Mutating a nanobody against an Escherichia coli integrase

The target was a site-specific integrase from Escherichia coli, possibly a single domain of it: MCAPNTIDTYARGVNDWLAFCHSVALTAAVAGRDTVALYVRSLHTGRQLAAATIRHRLTVVRLYNDWLCEEGIRERNPVRRGVWKTEGKEKLV

The starting binder was a nanobody of 115 residues: EVQLVESGGGLVQAGESLRLSCAASGSLRYIFLMGWYRQPPGKQREGVAAIDQIDTPYYAESVKGRFAISKANAKNTVYLQMNSLRPEDTAVYYCKVREVPGAYWGQGTQVTVSS

Predicted structure:
């Protein structure tokens, strides 16, 4: 069972991601890796959010897209595991 | 903690319509997705439609243009309007509600479409 603050944070993160997709005329079902990259840039450069906050937002976006994959709405999650990790070598796919 | 009750299934002829309802009750916190799955005879369960927290609908290609998902937030209810039904739409239809960290499933309602 998630704590109330965790649920609120996930809800805000999902709303933020959905709003971003719509701002570039996409739905979450079709937003791809390029869209995720633009979103991260908007958080970093445009809104100057801290790295930890950006990582949390990506976790939320990843979880949401896992749900879309589970629902059969899309085939692949556009958020790659480890894209923002720097604990040694990053695997790119 | 959340209970889902489907209704609206039945036997219809090809070309006819049905409307499924799914009412969620219990300890609801925040629903991220509501949706419908179906399990045709002898086949694996498959997704049909879902609707997100800002009312964006999503559909499987096989039902686009024929099925419409909607919800009534005040009633915690999701609907599936199924038009132009075909025999291949015959299945047990399940409601699903996505919360964090898990999801809840209904017990299913049978839809049978005869030729």
């Amino acid at each position: 069972m998630c704590a109330p603050n965790t649920i609120d944070t996930y809800a805000r993160g999902v709303n933020d991601w959905l709003a971003f997709c719509h701002s570039v005329a996409l739905t979450a079902a079709v937003a791809g890796r390029d869209t995720v990259a633009l979103y991260v840039r908007s958080l970093h450069t445009g809104r100057q959010l801290a790295a930890a906050t950006i990582r949390h937002r990506l976790t939320v976006v990843r979880l949401y897209n896992d749900w879309l994959c589970e629902e059969g709405i899309r085939e692949r999650n556009p958020v790659r595991r480890g894209v923002w990790k720097t604990e040694g070598k990053e695997k790119l796919v | 903690e959340v209970q889902l009750v489907e209704s609206g299934g039945g036997l219809v002829q090809a070309g006819e319509s049905l409307r499924l309802s799914c009412a969620a009750s219990g300890s609801l916190r925040y629903i991220f997705l509501m949706g419908w799955y179906r399990q045709p005879p002898g086949k694996q369960r498959e997704g049909v439609a879902a609707i997100d927290q800002i009312d964006t609908p999503y559909y499987a290609e096989s039902v686009k243009g024929r099925f419409a998902i909607s919800k009534a937030n005040a009633k915690n209810t999701v609907y599936l309007q199924m038009n132009s039904l075909r025999p291949e739409d015959t299945a047990v239809y399940y409601c699903k509600v996505r919360e964090v960290p898990g999801a809840y499933w209904g017990q299913g309602t049978q839809v049978t479409v005869s030729s």

The site was mostly helical. It took in the target's stretch from Pro4 to His22 and a second from Tyr64 to Glu71, with the loop residues Thr27, Ala28, Ala29 and Ile73 alongside. The nanobody met it with all three binding loops (CDR1, CDR2 and CDR3) and with its framework residue Tyr37.

The structures and binding effects described here were all inferred by computation, and none was observed experimentally. Residues are numbered sequentially along each chain, without an antibody numbering scheme. Each trial mutated the running best and was compared with it.

Trial 1. Phe32→Leu in CDR1 and Pro101→Phe in CDR3 were together predicted to impair binding. The binder's Phe32 had lain against the target's Tyr10, Ala11, Val14 and Trp67, whereas leucine held only Val14 and Trp67. Phe101 kept proline's contact with the target's Cys2 and added Thr6, Ile7 and Tyr10. Thinner coverage of the hydrophobic patch at position 32 may have outweighed that gain. The starting design remained the running best.

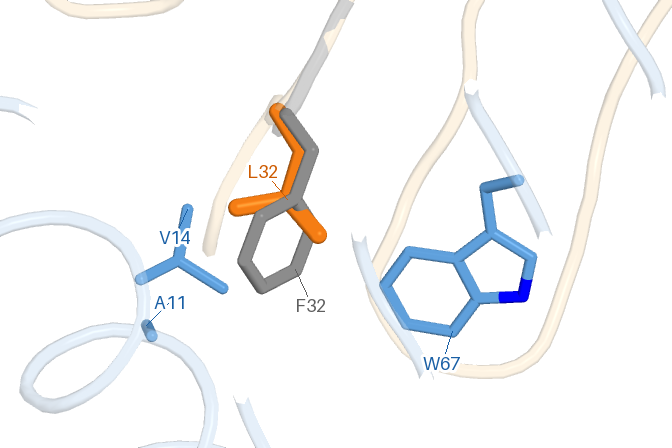
Phe32→Leu near the target's Ala11, Val14 and Trp67, with the old side chain in gray, the new one in orange and target residues in blue. These views use one predicted model apiece and draw its polar contacts as dashes; some don't hold up in repeat predictions, and the text doesn't count them.

Trial 2. With Pro101→Phe alone, the nanobody was predicted to bind more tightly. Proline had touched the target's Cys2, while the phenyl ring settled on Ile7, a plausible hydrophobic partner. The binder's Val100 also reached Ile7, and its Lys96 gained a salt bridge to the target's Glu87. This design became the running best. Since it differed from trial 1 only in keeping Phe32, the earlier setback could be traced to the leucine.

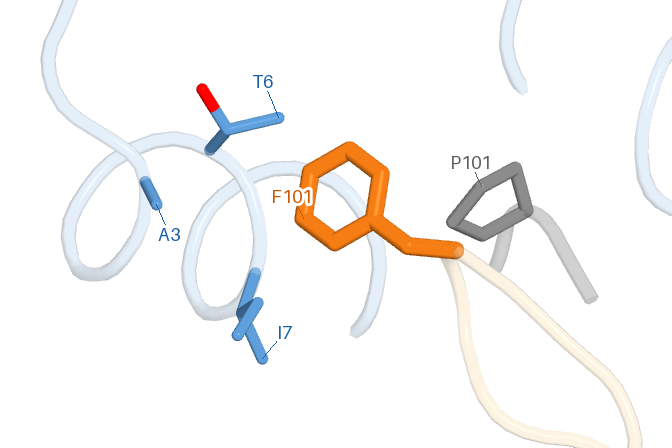
Pro101→Phe with the target's Ala3, Thr6 and Ile7.

Trial 3. Tyr58→Ser in CDR2, combined with Val100→Pro in CDR3, was predicted to impair binding severely. The binder's Tyr58 had covered the target's Ala29, Ile73 and Val93, and its Val100 had touched Ile7, Tyr10 and Trp67. The mutant could not be placed reliably on the target, so its contacts were unknown. Losing an aromatic ring or constraining the loop with proline could each have been responsible, and neither mutation was kept.

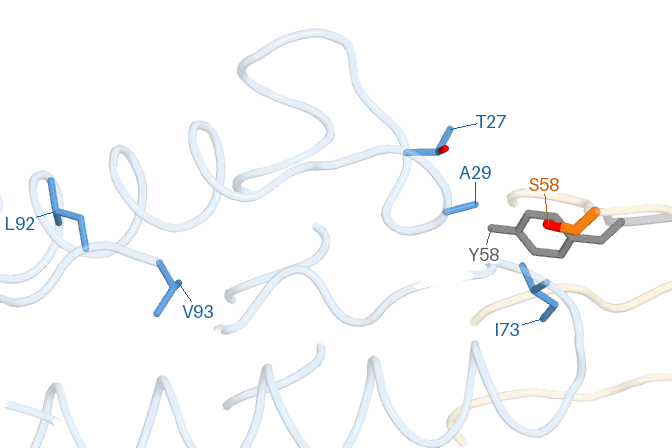
Tyr58→Ser with the target's Thr27, Ala29, Ile73, Leu92 and Val93.

Trial 4. The CDR1 mutation Tyr30→Ala gave a nanobody predicted to bind more weakly. Tyrosine had rested on the target's Ala11 and hydrogen-bonded to Asn15, but alanine only grazed Ile7. A methyl group probably offered too little reach, and it had no polar atom to replace the hydrogen bond. The running best kept its tyrosine.

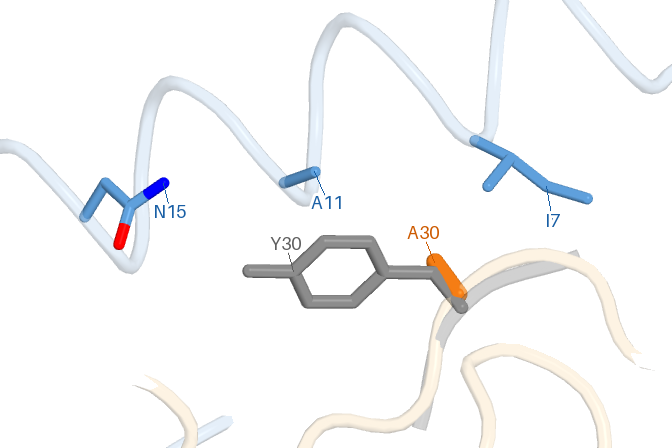
Tyr30→Ala beside the target's Ile7, Ala11 and Asn15.

Trial 5. Gln53→Trp in CDR2 and Phe101→Ile in CDR3 were predicted to impair binding. Tryptophan spread over the target's Ala11, Val14, Asn15 and Leu18 but gave up glutamine's hydrogen bond to Asn15. Ile101 touched the target's Cys2 in place of Ile7. Nearby, the binder's Phe32 lost Tyr10 and its Val100 lost Ile7 and Trp67. That loosened packing may have been the cost, though it could not be assigned to either mutation. Both were dropped.

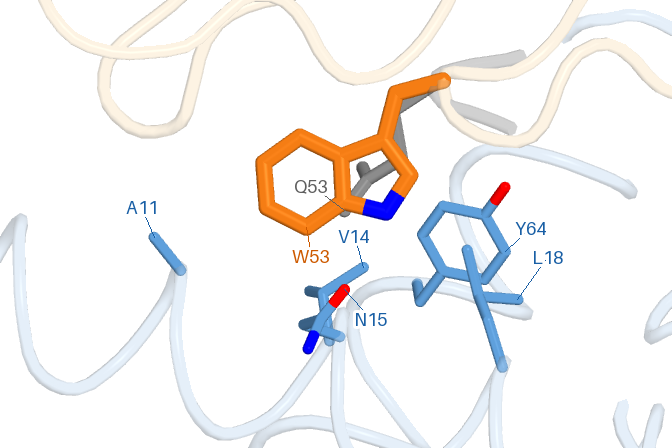
Gln53→Trp among the target's Ala11, Val14, Asn15, Leu18 and Tyr64.

Trial 6. Tyr30→His in CDR1 and Gln53→Met in CDR2 were predicted to improve binding. Histidine kept the contact with the target's Ala11, added Ile7 and hydrogen-bonded to Asp8, where tyrosine had bonded to Asn15. Methionine also surrendered a hydrogen bond to Asn15, and lay along Ala11, Val14 and Asn15 while the binder's Asp52 took over the contact with Leu18. A close approach between like charges, the binder's Glu46 and the target's Glu90, disappeared, as did contacts with the target's Val93. A compact polar ring and a flexible nonpolar chain seemed to suit this mixed helical face, although their contributions were not separated. Both entered the running best.

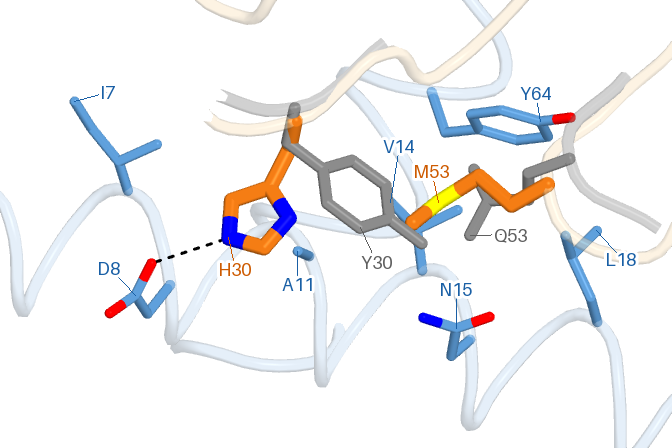
Tyr30→His and Gln53→Met along the target's Ile7, Asp8, Ala11, Val14, Asn15 and Leu18.

Trial 7. A nanobody carrying Leu28→Ile in CDR1 and Ala50→Arg in CDR2 was predicted to bind more tightly. Position 28 had no lasting contact with the target in either form. Ala50 had only brushed the target's Ile73, whereas arginine packed against it, formed a salt bridge with Glu71 and hydrogen-bonded to that residue's backbone. A long, positive side chain beside an acidic residue was the likelier source of the gain, though an indirect effect of Ile28 remained possible. Both were carried forward.

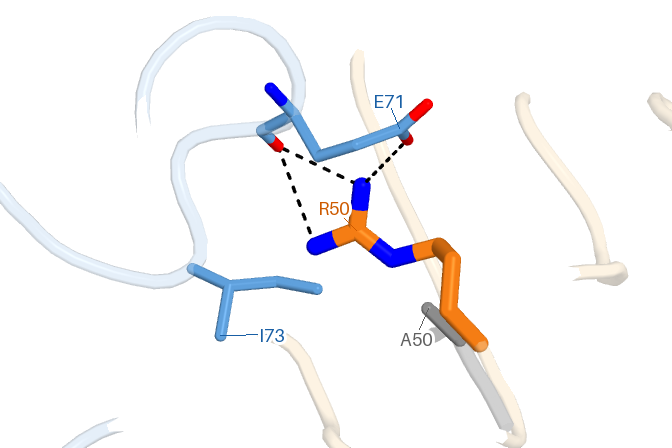
Ala50→Arg next to the target's Glu71 and Ile73.

Trial 8. Binding was predicted to be impaired by Phe32→Ile in CDR1 together with Glu99→Arg in CDR3. Isoleucine kept the target's Ala11, Val14 and Trp67 and added Tyr64, but it missed Tyr10, as leucine had. In the same loop, the binder's Arg29 stopped packing against Pro4 and Ile7, and its Leu33 left Leu68. Position 99 hardly met the target's Trp67 with either charge. The visible losses therefore pointed toward position 32, without ruling out the charge reversal. The running best was unchanged.

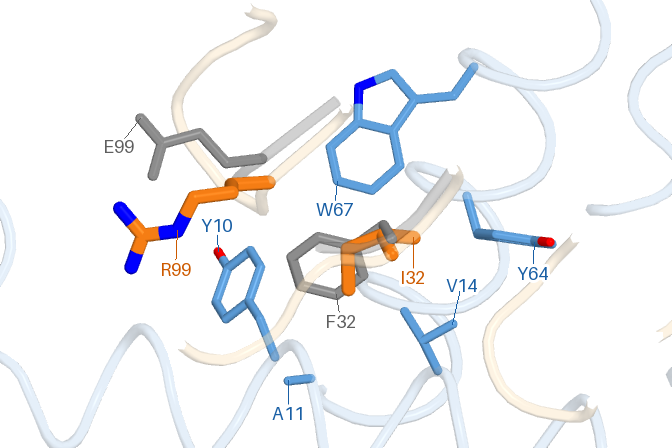
Phe32→Ile and Glu99→Arg with the target's Tyr10, Ala11, Val14, Tyr64 and Trp67.

Trial 9. Lys96→Arg and Glu99→Gly, both in CDR3, were predicted to leave binding about the same. Arginine preserved lysine's salt bridge to the target's Glu71 and added some packing there, while glycine was as marginal to the interface as glutamate. The binder's Arg98 gained a salt bridge to Glu71 as its Arg50 lost one, suggesting that the positive groups had mostly traded places. The pair was not adopted.

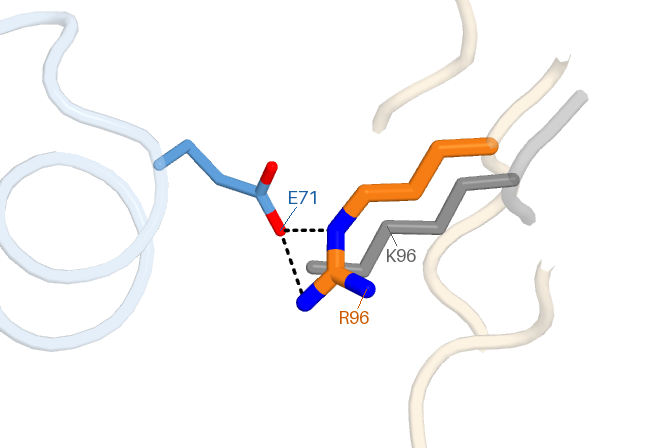
Lys96→Arg facing the target's Glu71.

Trial 10. With Phe32→Ser in CDR1 and Val100→Ile in CDR3, the nanobody was predicted to bind far more weakly. Ile100 touched the target's Ile7 and Tyr10 just as valine had. Serine, however, abandoned the patch that phenylalanine had covered and made only glancing contact with Tyr64 and Trp67. The binder's Leu33, Tyr37 and Phe101 lost packing too. Putting a small polar group over hydrophobic surface was the most likely cause, and both mutations were discarded.

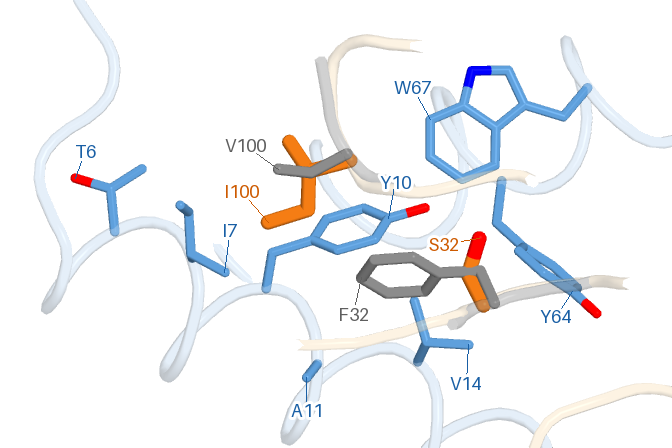
Phe32→Ser and Val100→Ile near the target's Ile7, Tyr10, Ala11, Val14, Tyr64 and Trp67.

Trial 11. Arg50→Tyr in CDR2 was predicted to impair binding. Tyrosine still packed against the target's Ile73 and hydrogen-bonded to both the backbone and the side chain of Glu71, but being neutral it could not form a salt bridge. The binder's Arg98 picked one up with Glu71, apparently without making good the loss. Charge at position 50 thus seemed to matter beyond filling the space, and arginine stayed.

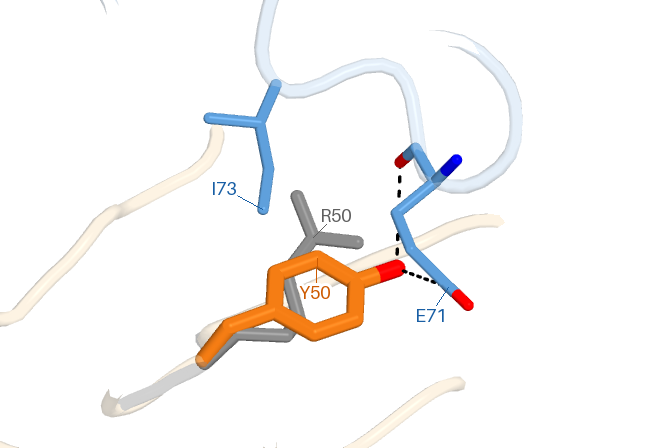
Arg50→Tyr beside the target's Glu71 and Ile73.

Trial 12. Arg29→Asn in CDR1 and Tyr58→Leu in CDR2 produced a design predicted to bind much more weakly. Arginine had stretched across the target's Pro4, Ile7 and Asp8 and formed a salt bridge with Asp8, while the shorter, uncharged asparagine kept only Ile7. Leucine held the target's Ile73 but not Ala29. The salt bridge from the binder's Arg50 to Glu71 vanished as well. Simultaneous losses in separate parts of the site could explain the size of the drop. Neither mutation was retained.

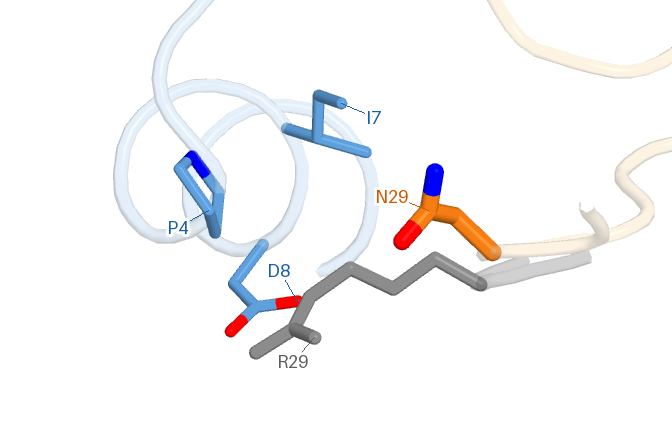
Arg29→Asn with the target's Pro4, Ile7 and Asp8.

Trial 13. The CDR2 pair Ile54→His and Thr56→Ser was predicted to impair binding. Isoleucine had sat against the target's Leu18 and His22. Histidine kept Leu18, touched Ala19 and hydrogen-bonded to Asn15, but left His22. Threonine had hydrogen-bonded to His22 and packed against it and Thr27, whereas serine scarcely reached Thr27. The new bond to Asn15 apparently did not pay for releasing His22 from both positions, and the running best stood.

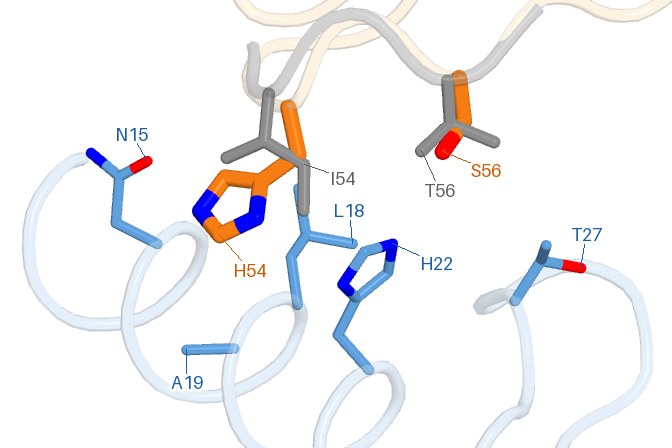
Ile54→His and Thr56→Ser near the target's Asn15, Leu18, Ala19, His22 and Thr27.

Trial 14. After Arg50→Gly in CDR2, the nanobody was predicted to bind more weakly. Without a side chain, the position lost its salt bridge and hydrogen bond to the target's Glu71, along with its packing on Ile73. No other contact was noticeably altered, which supported a direct contribution from arginine. Arg50 was kept.

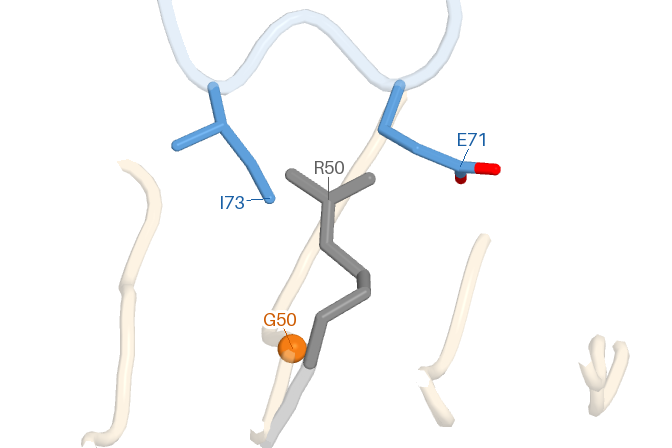
Arg50→Gly with the target's Glu71 and Ile73.

Trial 15. Thr56→Tyr and Tyr58→Leu, both in CDR2, were predicted to impair binding. Tyr56 still packed against the target's His22 and Thr27 but lacked threonine's hydrogen bond to His22. This time Leu58 retained both Ala29 and Ile73, so a missing Ala29 contact could not explain every setback at that position. Farther off, the binder's Leu33 and Tyr37 lost packing on Leu68 and Glu71, hinting at a poorer overall fit. The pair was set aside.

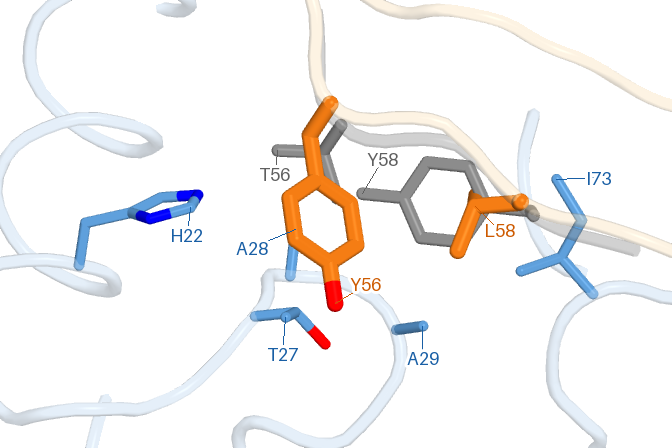
Thr56→Tyr and Tyr58→Leu by the target's His22, Thr27, Ala28, Ala29 and Ile73.

Trial 16. Tyr58→Trp in CDR2 gave a nanobody predicted to bind more weakly. The larger ring kept the target's Ile73 but lost Ala29. Taken with the serine and leucine designs, this suggested that tyrosine's particular shape suited these loop residues better than extra bulk did. Tyr58 remained in the running best.

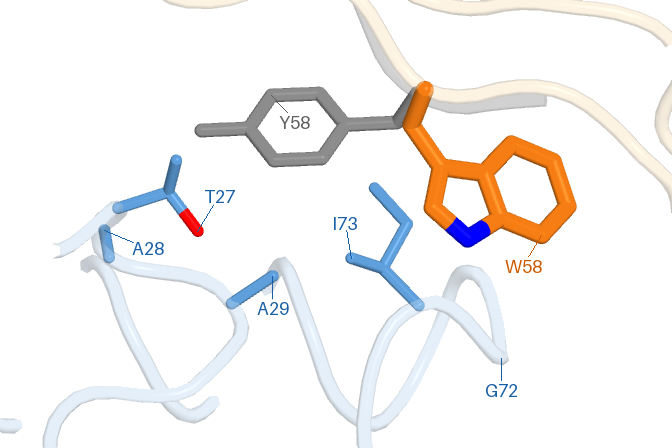
Tyr58→Trp with the target's Thr27, Ala28, Ala29, Gly72 and Ile73.

The best design overall came from trial 7 and carried Leu28→Ile, Tyr30→His, Ala50→Arg, Gln53→Met and Pro101→Phe. It was predicted to bind far more tightly than the starting nanobody, and its interface was modelled with confidence.

Its sequence was: EVQLVESGGGLVQAGESLRLSCAASGSIRHIFLMGWYRQPPGKQREGVARIDMIDTPYYAESVKGRFAISKANAKNTVYLQMNSLRPEDTAVYYCKVREVFGAYWGQGTQVTVSS

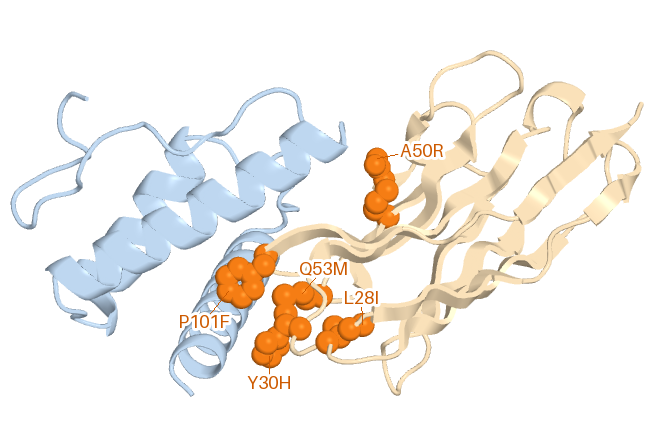
The final complex, with the target in pale blue, the binder in pale orange and the side chains that differ from the start as orange spheres.

For this target, the predictions favored a hydrophobic center flanked by positive charges. The binder's Phe32 covered the target's Tyr10, Ala11, Val14 and Trp67, and every design with a smaller residue there fared worse. Around it, Leu33 met the target's Tyr64 and Leu68, Val100 met Ile7 and Tyr10, and Phe101 added an aromatic ring against Ile7.

The target's acidic residues were best served by long, basic side chains: the binder's Arg29 at Asp8, Arg98 at Glu70, and Arg50 and Lys96 at Glu71, helped by a hydrogen bond from Tyr37. The evidence was clearest for Arg50, since tyrosine and glycine each fell short on their own.

Elsewhere the predictions favored a close fit. A polar ring at binder position 30 and a flexible methionine at 53 worked as a pair on the helix bearing the target's Asp8 and Ala11. The binder's Ile54 and Thr56 held the target's His22, and its Tyr58 spanned Ala29 and Ile73. Positions 28 and 99 offered little direct contact. The changes to avoid were shrinking position 32, cutting position 30 back to alanine, removing the charges facing the target's Asp8 and Glu71, releasing its His22, and replacing the binder's Tyr58, even with a bigger ring.